# Designing an antibody Fv against NapD

The target is the chaperone NapD from Denitratisoma.

Target sequence: MDLVNRSAAFPVIPERQTVNLLSAILLAHPSGLESLRTALMALPGVEVHAASPQGKLIITLETTDDAETMSMFEAIGKMDEVLSATMVYHQTESDPDKEFSYETDAA

Starting Fv, numbered sequentially along each chain: VH: QVQLVQSGAEVKKPGASVKVSCKASGYTFTDSVIHWVRQAPGQGLEWMGWIAPKIGLTNFAQIFQGRVTLTRDTSISTAYMDLNRLKSDDTAVYYCARLKASEEDGTYRIMEVWGAGTTVTVSS VL: DIQMTQSPSSLSASVGDRVTITCQASQDISNKLNWYQQQPGKAPKLLIYDATSLETGVPSRFSGSGSGTDFTFTISSLQPEDIGTYYCQQSRHNYTFGGGTKLEIK

Here is the predicted structure of the unmutated complex.
Amino acid sequence: MDLVNRSAAFPVIPERQTVNLLSAILLAHPSGLESLRTALMALPGVEVHAASPQGKLIITLETTDDAETMSMFEAIGKMDEVLSATMVYHQTESDPDKEFSYETDAA
Amino acid sequence: QVQLVQSGAEVKKPGASVKVSCKASGYTFTDSVIHWVRQAPGQGLEWMGWIAPKIGLTNFAQIFQGRVTLTRDTSISTAYMDLNRLKSDDTAVYYCARLKASEEDGTYRIMEVWGAGTTVTVSS
Amino acid sequence: DIQMTQSPSSLSASVGDRVTITCQASQDISNKLNWYQQQPGKAPKLLIYDATSLETGVPSRFSGSGSGTDFTFTISSLQPEDIGTYYCQQSRHNYTFGGGTKLEIK
Repeated sequence: MDLVNRSAAFPVIPERQTVNLLSAILLAHPSGLESLRTALMALPGVEVHAASPQGKLIITLETTDDAETMSMFEAIGKMDEVLSATMVYHQTESDPDKEFSYETDAA
Repeated sequence: QVQLVQSGAEVKKPGASVKVSCKASGYTFTDSVIHWVRQAPGQGLEWMGWIAPKIGLTNFAQIFQGRVTLTRDTSISTAYMDLNRLKSDDTAVYYCARLKASEEDGTYRIMEVWGAGTTVTVSS
Repeated sequence: DIQMTQSPSSLSASVGDRVTITCQASQDISNKLNWYQQQPGKAPKLLIYDATSLETGVPSRFSGSGSGTDFTFTISSLQPEDIGTYYCQQSRHNYTFGGGTKLEIK
């Protein structure tokens, strides 16, 4: 099922999926840990994967827009309970090179 | 009891702005997001955006970017939705709601609550 | 934003009938799909969350199934009080409602 020959007029993919994933480590006061966890879990697209009694949390943020993800990360870092926020990983599911210049897997 | 009480009906001319309020009671206002959803006469539900009252963070449906502003006043547990540059097709009932959070595995049990809606009529 | 295609747009059924409504998402939303009922003149009411879970106080004749992109809502035996419009709503990335299904009782 090779799509090459049928694609001269083929739409260039309005179905482009954009998933933006950011992983971060938060450091928080141990006394504010439960309050912080409650606040994070209220935010759409935020998951708390781990939280230590010493106040280290591992979270992910998943949105459809890079600017939205970064805005959310910045807002989380400014919460009173958060001592520091360190981005560990940031990936966009829609790779521009894969969307505009499809090529072999040799990337 | 948990309630979201909305401001009264509004009649506006095209080009004007409207501000709808949503006062929360019966729960800690800063513990959950407030969503705004509208419904034009005879039409379906249209999600507009949400605000997280603790930190003021907002997010919007793409079609409302630049026209809607969501704010809150935590001292009176009230969320606000401002819609500017009104057009006749903005005539709708505007709801505020605390939607059930579905990111937690069965242990997160925020009960869903809707306001009664605010009718905004835009007519020349 | 994720598009939700809901079918049918309207249907008419008799008390006791089995009613089925479908939604299709434009991309994988896992199980992050909710079902709402809206009766005339009222705010929407959540019936089913996370595709299959029944909200507290909702009768067991309502059920949901599916995951990924294809979802089904079923009323096993239609009652007179079930009149209204039904909406699916995805919550995987932002929030998007389906176009609605208006259900009438013959």

All structures and binding outcomes here are computational predictions, and none has been measured in an experiment.

## 1. Light-chain position 94

What happens when light-chain asparagine 94, in CDR-L3, is changed to arginine?

Predicted affinity rises, and this design becomes the parent for the next substitution. Asn94 only grazes target Thr64, whereas the longer, positively charged arginine forms a salt bridge with Glu68 on a target helix. That pairing probably outweighs the packing lost elsewhere: heavy-chain Val33 against target Pro44, heavy-chain Glu104 against target Met41, and light-chain His93 against target Glu62.

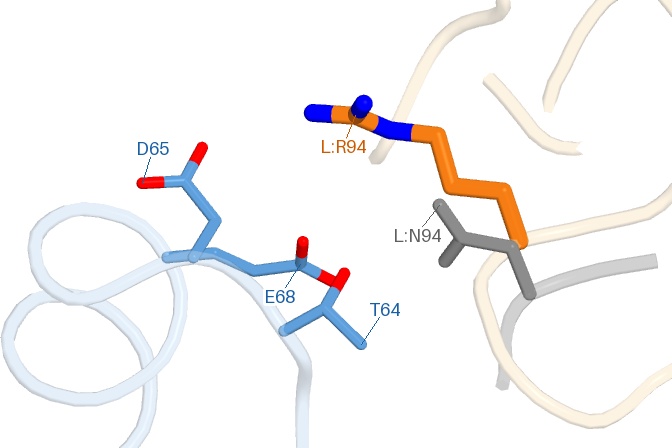
Light-chain asparagine 94 to arginine, with the old side chain in gray, the new one in orange and target Thr64, Asp65 and Glu68 in blue. The close-ups each come from a single predicted structure, whose polar contacts are dashed; only those that persist from model to model count as bonds in the text.

## 2. Heavy-chain position 59

How does changing heavy-chain asparagine 59 to serine, in CDR-H2, affect the design?

Predicted binding is about the same, so the parent stays. Both residues hydrogen-bond to target Glu68, which suggests that either small, neutral donor can serve here. Heavy-chain Val33 regains target Pro44 and light-chain Gln27 regains target Gln17, without a clear benefit.

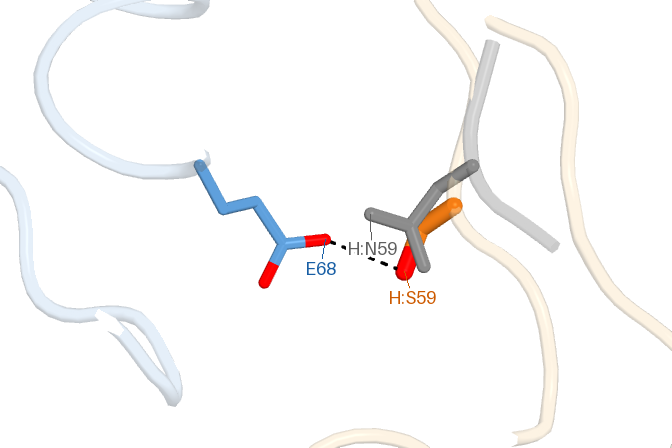
Heavy-chain asparagine 59 to serine, beside target Glu68.

## 3. Light-chain position 92

What follows from changing light-chain arginine 92 to isoleucine in CDR-L3?

The design is predicted to bind more weakly and is set aside. Arg92 forms a salt bridge with Glu62 on a target strand. Isoleucine has no charge to offer that carboxylate and merely brushes target Arg16, so the missing ion pair is the likely cost.

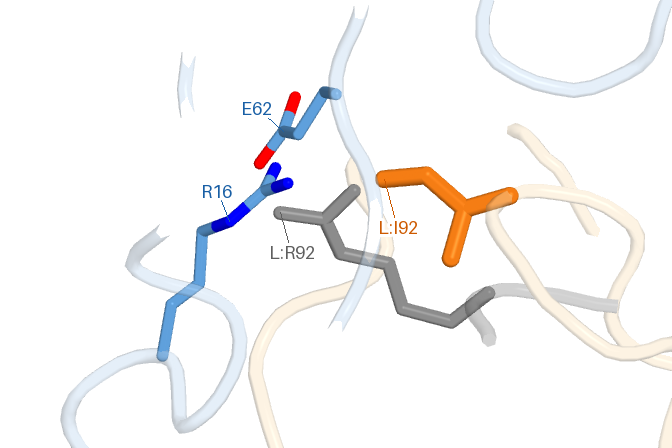
Light-chain arginine 92 to isoleucine, with target Arg16 and Glu62.

## 4. Heavy-chain position 52

How does the design fare with heavy-chain alanine 52 to methionine, in CDR-H2?

It is a better predicted binder and becomes the parent. Alanine scarcely reaches target Leu43, while methionine packs against both Leu43 and the helical Ala39. A long, flexible, nonpolar side chain plausibly fills space over this hydrophobic patch. The pose also shifts and heavy-chain Val33 returns to target Pro44, so some of the gain may be indirect.

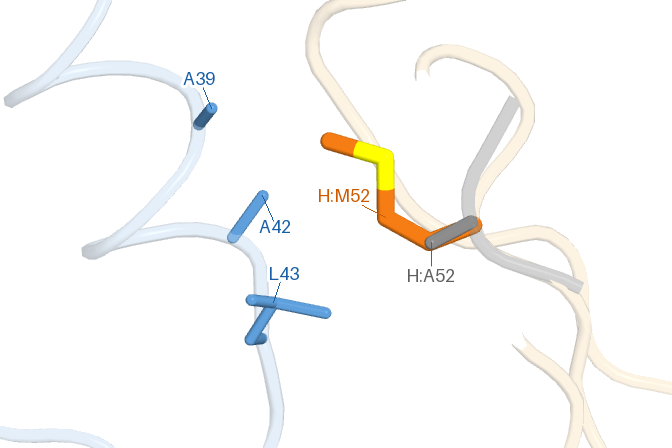
Heavy-chain alanine 52 to methionine, with target Ala39, Ala42 and Leu43.

## 5. Heavy-chain position 31 and light-chain position 94

What is the effect of heavy-chain aspartate 31 to valine together with light-chain arginine 94 to glutamate?

Predicted affinity falls sharply, and the parent is kept. In the parent, Asp31 of CDR-H1 rests against target Thr38, and Arg94 forms salt bridges with target Asp65 and Glu68. The new design has no reliable pose from which to read contacts. A glutamate facing those acidic residues would be expected to repel them, although the valine may also contribute.

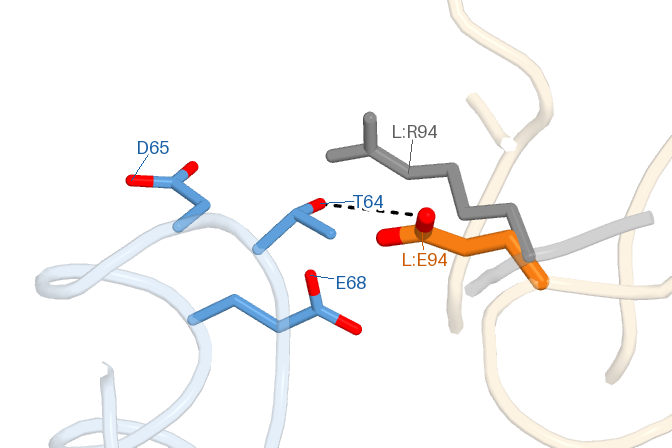
Light-chain arginine 94 to glutamate, with target Thr64, Asp65 and Glu68.

## 6. Heavy-chain position 101 and light-chain position 93

What comes of pairing heavy-chain alanine 101 to serine with light-chain histidine 93 to leucine?

Predicted binding is stronger, and both substitutions pass into the new parent. Position 101, in CDR-H3, makes no lasting target contact as either residue. In CDR-L3, His93 lies against target Glu62, Thr63 and Thr64, whereas Leu93 keeps Thr63 and meets Thr18 and Val19 on a target loop. Heavy-chain Ile55 also gains packing against target Leu43.

Leucine suits the methyl groups of valine and threonine, making it the likelier source of the gain, but neither substitution is tested alone.

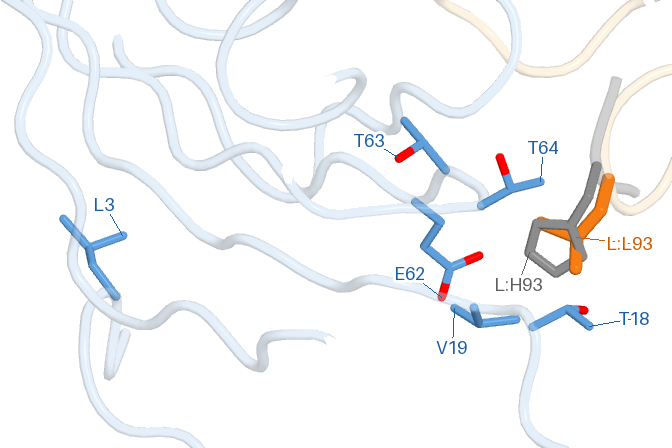
Light-chain histidine 93 to leucine, with target Thr18, Val19, Glu62, Thr63 and Thr64.

## 7. Heavy-chain position 50

What does heavy-chain tryptophan 50 to methionine do in CDR-H2?

The design scores far below the parent in predicted binding and is dropped. The broad tryptophan ring covers target Leu43, Pro44 and Met72, while methionine retains only Pro44. The pose shifts, and heavy-chain Asp31, Val33 and Lys54 lose their packing against target Thr38, Pro44 and Ala39, respectively.

Heavy-chain Val33, Met52 and Tyr108 find new contacts with target Ala42, Met79 and Thr38, in that order, but these do not compensate. The ring's size and rigidity seem to matter as well as its hydrophobicity.

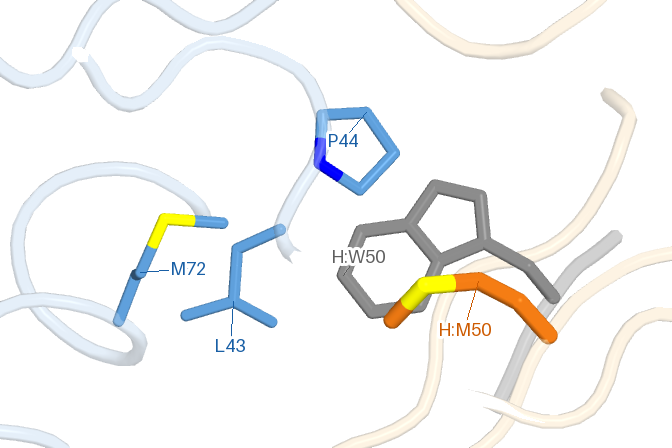
Heavy-chain tryptophan 50 to methionine, with target Leu43, Pro44 and Met72.

## 8. Light-chain positions 93 and 94

How does the design respond to light-chain leucine 93 to serine plus arginine 94 to asparagine?

It is a much poorer predicted binder, so the parent stands. In the parent, Leu93 packs against target Thr18, Val19 and Thr63, while Arg94 lies against target Thr64, hydrogen-bonds to it and forms a salt bridge with target Glu68. The variant cannot be placed on the target with confidence.

Serine offers little nonpolar surface, and asparagine has no charge. Design 1 already favors arginine over asparagine, but the starting Fv does dock with Asn94, so the serine may add to the damage.

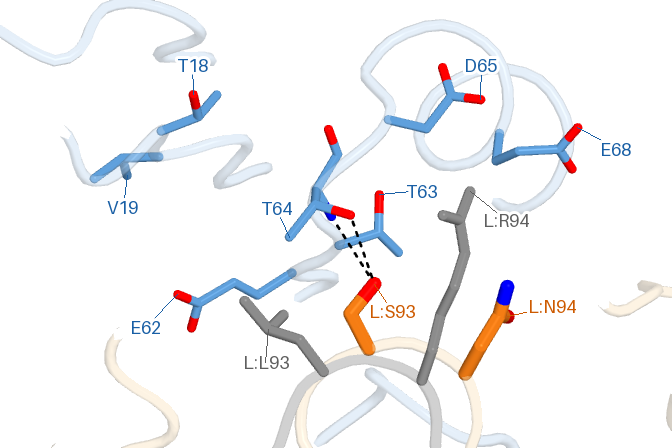
Light-chain leucine 93 to serine and arginine 94 to asparagine, with target Thr18, Val19, Thr63, Thr64 and Glu68.

## 9. Heavy-chain position 59 and light-chain position 94

What happens with heavy-chain asparagine 59 to aspartate and light-chain arginine 94 to phenylalanine?

Predicted binding is far weaker, and neither substitution is kept. In the parent, both residues engage target Glu68, Asn59 through a hydrogen bond and Arg94 through a salt bridge. The variant yields no dependable pose. Aspartate would bring a like charge toward Glu68, and phenylalanine can replace neither the salt bridge nor the hydrogen bond to target Thr64. Either change could be responsible, or both.

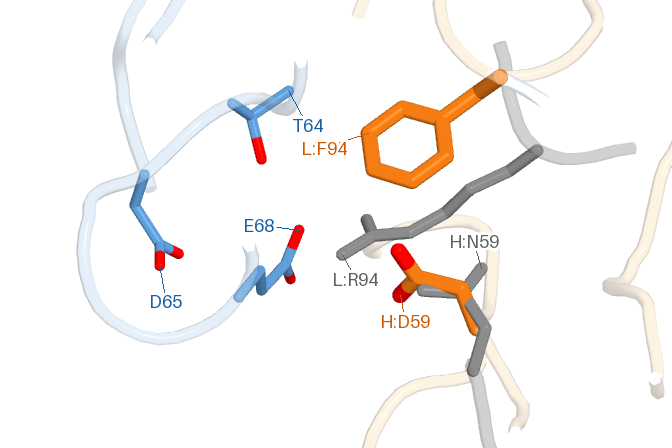
Light-chain arginine 94 to phenylalanine and heavy-chain asparagine 59 to aspartate, with target Thr64, Asp65 and Glu68.

## 10. Heavy-chain position 110

Where does heavy-chain isoleucine 110 to leucine, in CDR-H3, leave the design?

Predicted affinity is essentially unchanged, and the parent remains. Neither residue holds a steady contact with the target. The side chains are isomers that differ in branching, so the swap probably disturbs the loop very little.

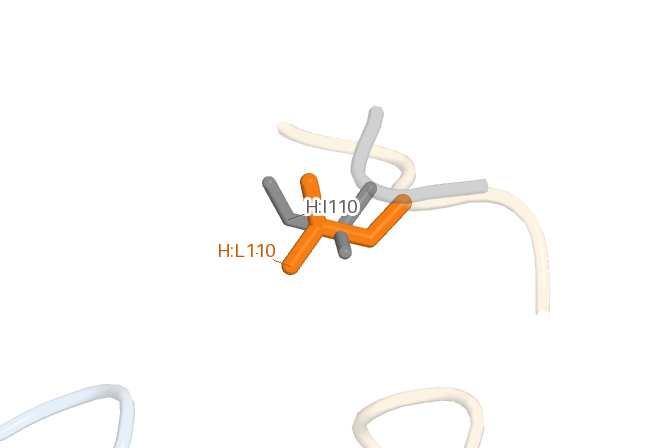
Heavy-chain isoleucine 110 to leucine, with no target residue close enough to draw.

## 11. Heavy-chain position 104

What results from heavy-chain glutamate 104 to aspartate, also in CDR-H3?

The design scores level with the parent in predicted binding and does not replace it. Glu104 only skims target Arg37 and Val48, and the shorter aspartate keeps no consistent contact. Those glancing contacts apparently contribute little, even though Arg37 carries the opposite charge.

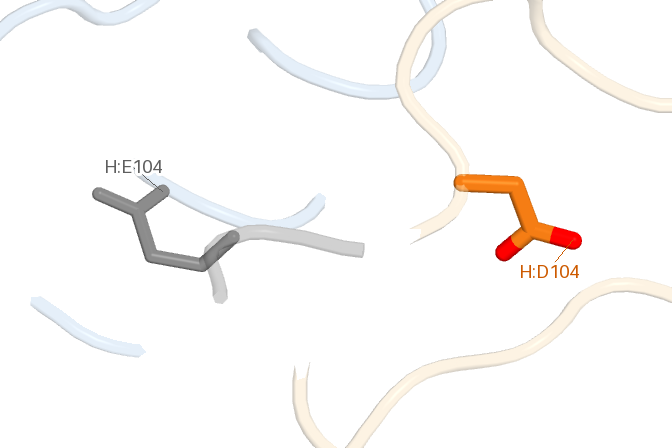
Heavy-chain glutamate 104 to aspartate, with the old binder laid onto the new pose and no target residue close enough to draw.

## 12. Light-chain positions 93 and 94

How do light-chain leucine 93 to methionine and arginine 94 to serine perform together?

The design is predicted to bind much more weakly, and the parent is retained. Met93 lies against target Glu62, Thr63 and Thr64, much as histidine did, giving up Thr18 and Val19. Ser94 loses arginine's bonds to target Thr64 and Glu68 and only brushes Pro44.

The pose shifts as well. Heavy-chain Val33 moves from target Pro44 to Ala42 and Leu43, and heavy-chain Met52 gains target Met79, while heavy-chain Lys54 and Ile55 lose target Ala39 and Leu43, respectively. This suggests that CDR-L3 helps position the whole Fv, though the two substitutions' effects cannot be separated.

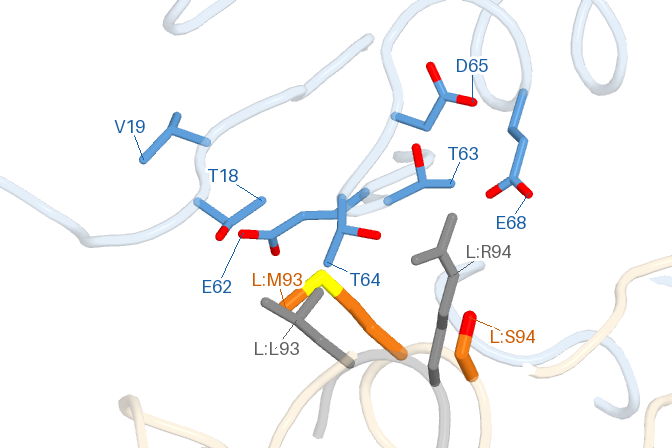
Light-chain leucine 93 to methionine and arginine 94 to serine, with target Thr18, Val19, Glu62, Thr63, Thr64 and Glu68.

## 13. Light-chain positions 93 and 94

What if the two residues trade places, through light-chain leucine 93 to arginine and arginine 94 to leucine?

Predicted affinity falls steeply, so the exchange is discarded. Arg93 forms a salt bridge with target Glu62 and packs against Thr64, but leaves the Thr18, Val19 and Thr63 patch. Leu94 makes no stable contact, so the bonds from this position to target Thr64 and Glu68 are gone.

The loop's net charge is unchanged, which points to placement as the issue. In the parent, light-chain Arg92 already pairs with target Glu62, so another arginine there may add little.

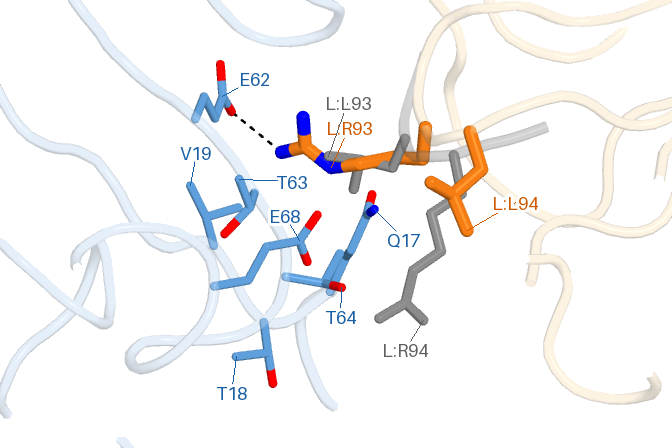
Light-chain leucine 93 to arginine and arginine 94 to leucine, with target Thr18, Val19, Glu62, Thr63, Thr64 and Glu68.

## 14. Heavy-chain position 32

How does heavy-chain serine 32 to tyrosine, in CDR-H1, compare with the parent?

It is a poorer predicted binder and is not carried forward. Serine grazes Ala42 on a target helix, and tyrosine, for all its bulk, only grazes Thr38 and Ala42. These contacts do not explain the decline, though a large ring might disturb the loop's shape.

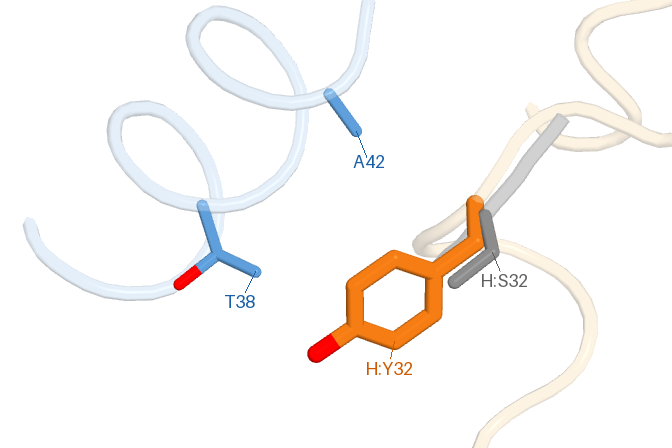
Heavy-chain serine 32 to tyrosine, with target Thr38 and Ala42.

## 15. Heavy-chain positions 32 and 102

What is the outcome of heavy-chain serine 32 to phenylalanine combined with heavy-chain serine 102 to tyrosine?

Predicted binding is weaker, and the parent is kept. Like the serines they replace, Phe32 makes only marginal contact with target Ala42, and Tyr102, in CDR-H3, with target Met41. The contacts again reveal no cause. The result agrees with design 14 in disfavoring a ring at position 32, but leaves the effect of Tyr102 unresolved.

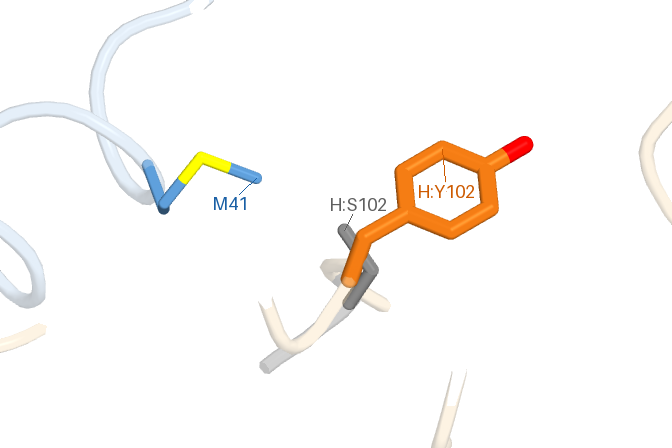
Heavy-chain serine 102 to tyrosine, beside target Met41.

## The resulting design

Design 6 is the best overall, with a confidently modelled interface and far stronger predicted binding than the starting Fv. It carries heavy-chain alanine 52 to methionine and alanine 101 to serine, along with light-chain histidine 93 to leucine and asparagine 94 to arginine.

Final Fv: VH: QVQLVQSGAEVKKPGASVKVSCKASGYTFTDSVIHWVRQAPGQGLEWMGWIMPKIGLTNFAQIFQGRVTLTRDTSISTAYMDLNRLKSDDTAVYYCARLKSSEEDGTYRIMEVWGAGTTVTVSS VL: DIQMTQSPSSLSASVGDRVTITCQASQDISNKLNWYQQQPGKAPKLLIYDATSLETGVPSRFSGSGSGTDFTFTISSLQPEDIGTYYCQQSRLRYTFGGGTKLEIK

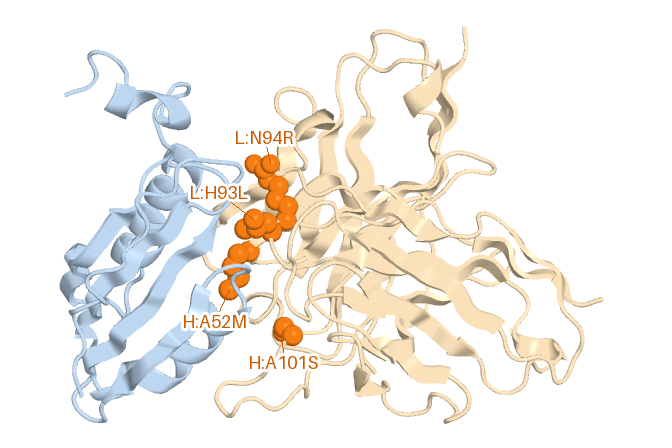
The final complex, with NapD in pale blue, the Fv in pale orange and the side chains that differ from the start as orange spheres.

## What NapD wants from a binder

The predictions favor large nonpolar side chains over target Ala39, Leu43, Pro44, Met72 and Met79. Heavy-chain Trp50 supplies a broad ring and heavy-chain Met52 a flexible filler. Heavy-chain Val33, Ile55 and Leu57 and light-chain Tyr95 complete this packing, and heavy-chain Lys54 pairs with target Glu81, though none of these is varied here. Heavy-chain Asp31 rests on target Thr38.

On the target's acidic side, the predictions favor arginine at light-chain 92 for Glu62 and at light-chain 94 for Glu68 and nearby Thr64. Between them, leucine at light-chain 93 appears to suit target Thr18, Val19 and Thr63. Heavy-chain 59 works with a neutral hydrogen-bond donor to target Glu68, either asparagine or serine.

The predictions argue against shrinking heavy-chain Trp50, replacing light-chain Arg92 with an uncharged residue, or putting an aromatic ring at heavy-chain 32, while conservative changes at heavy-chain 104 and 110 make little difference. Acidic side chains facing target Glu68 also look unfavorable. Every design that replaces light-chain Arg94 has much weaker predicted binding, and although each carries a second substitution, the pattern favors keeping that arginine where it is.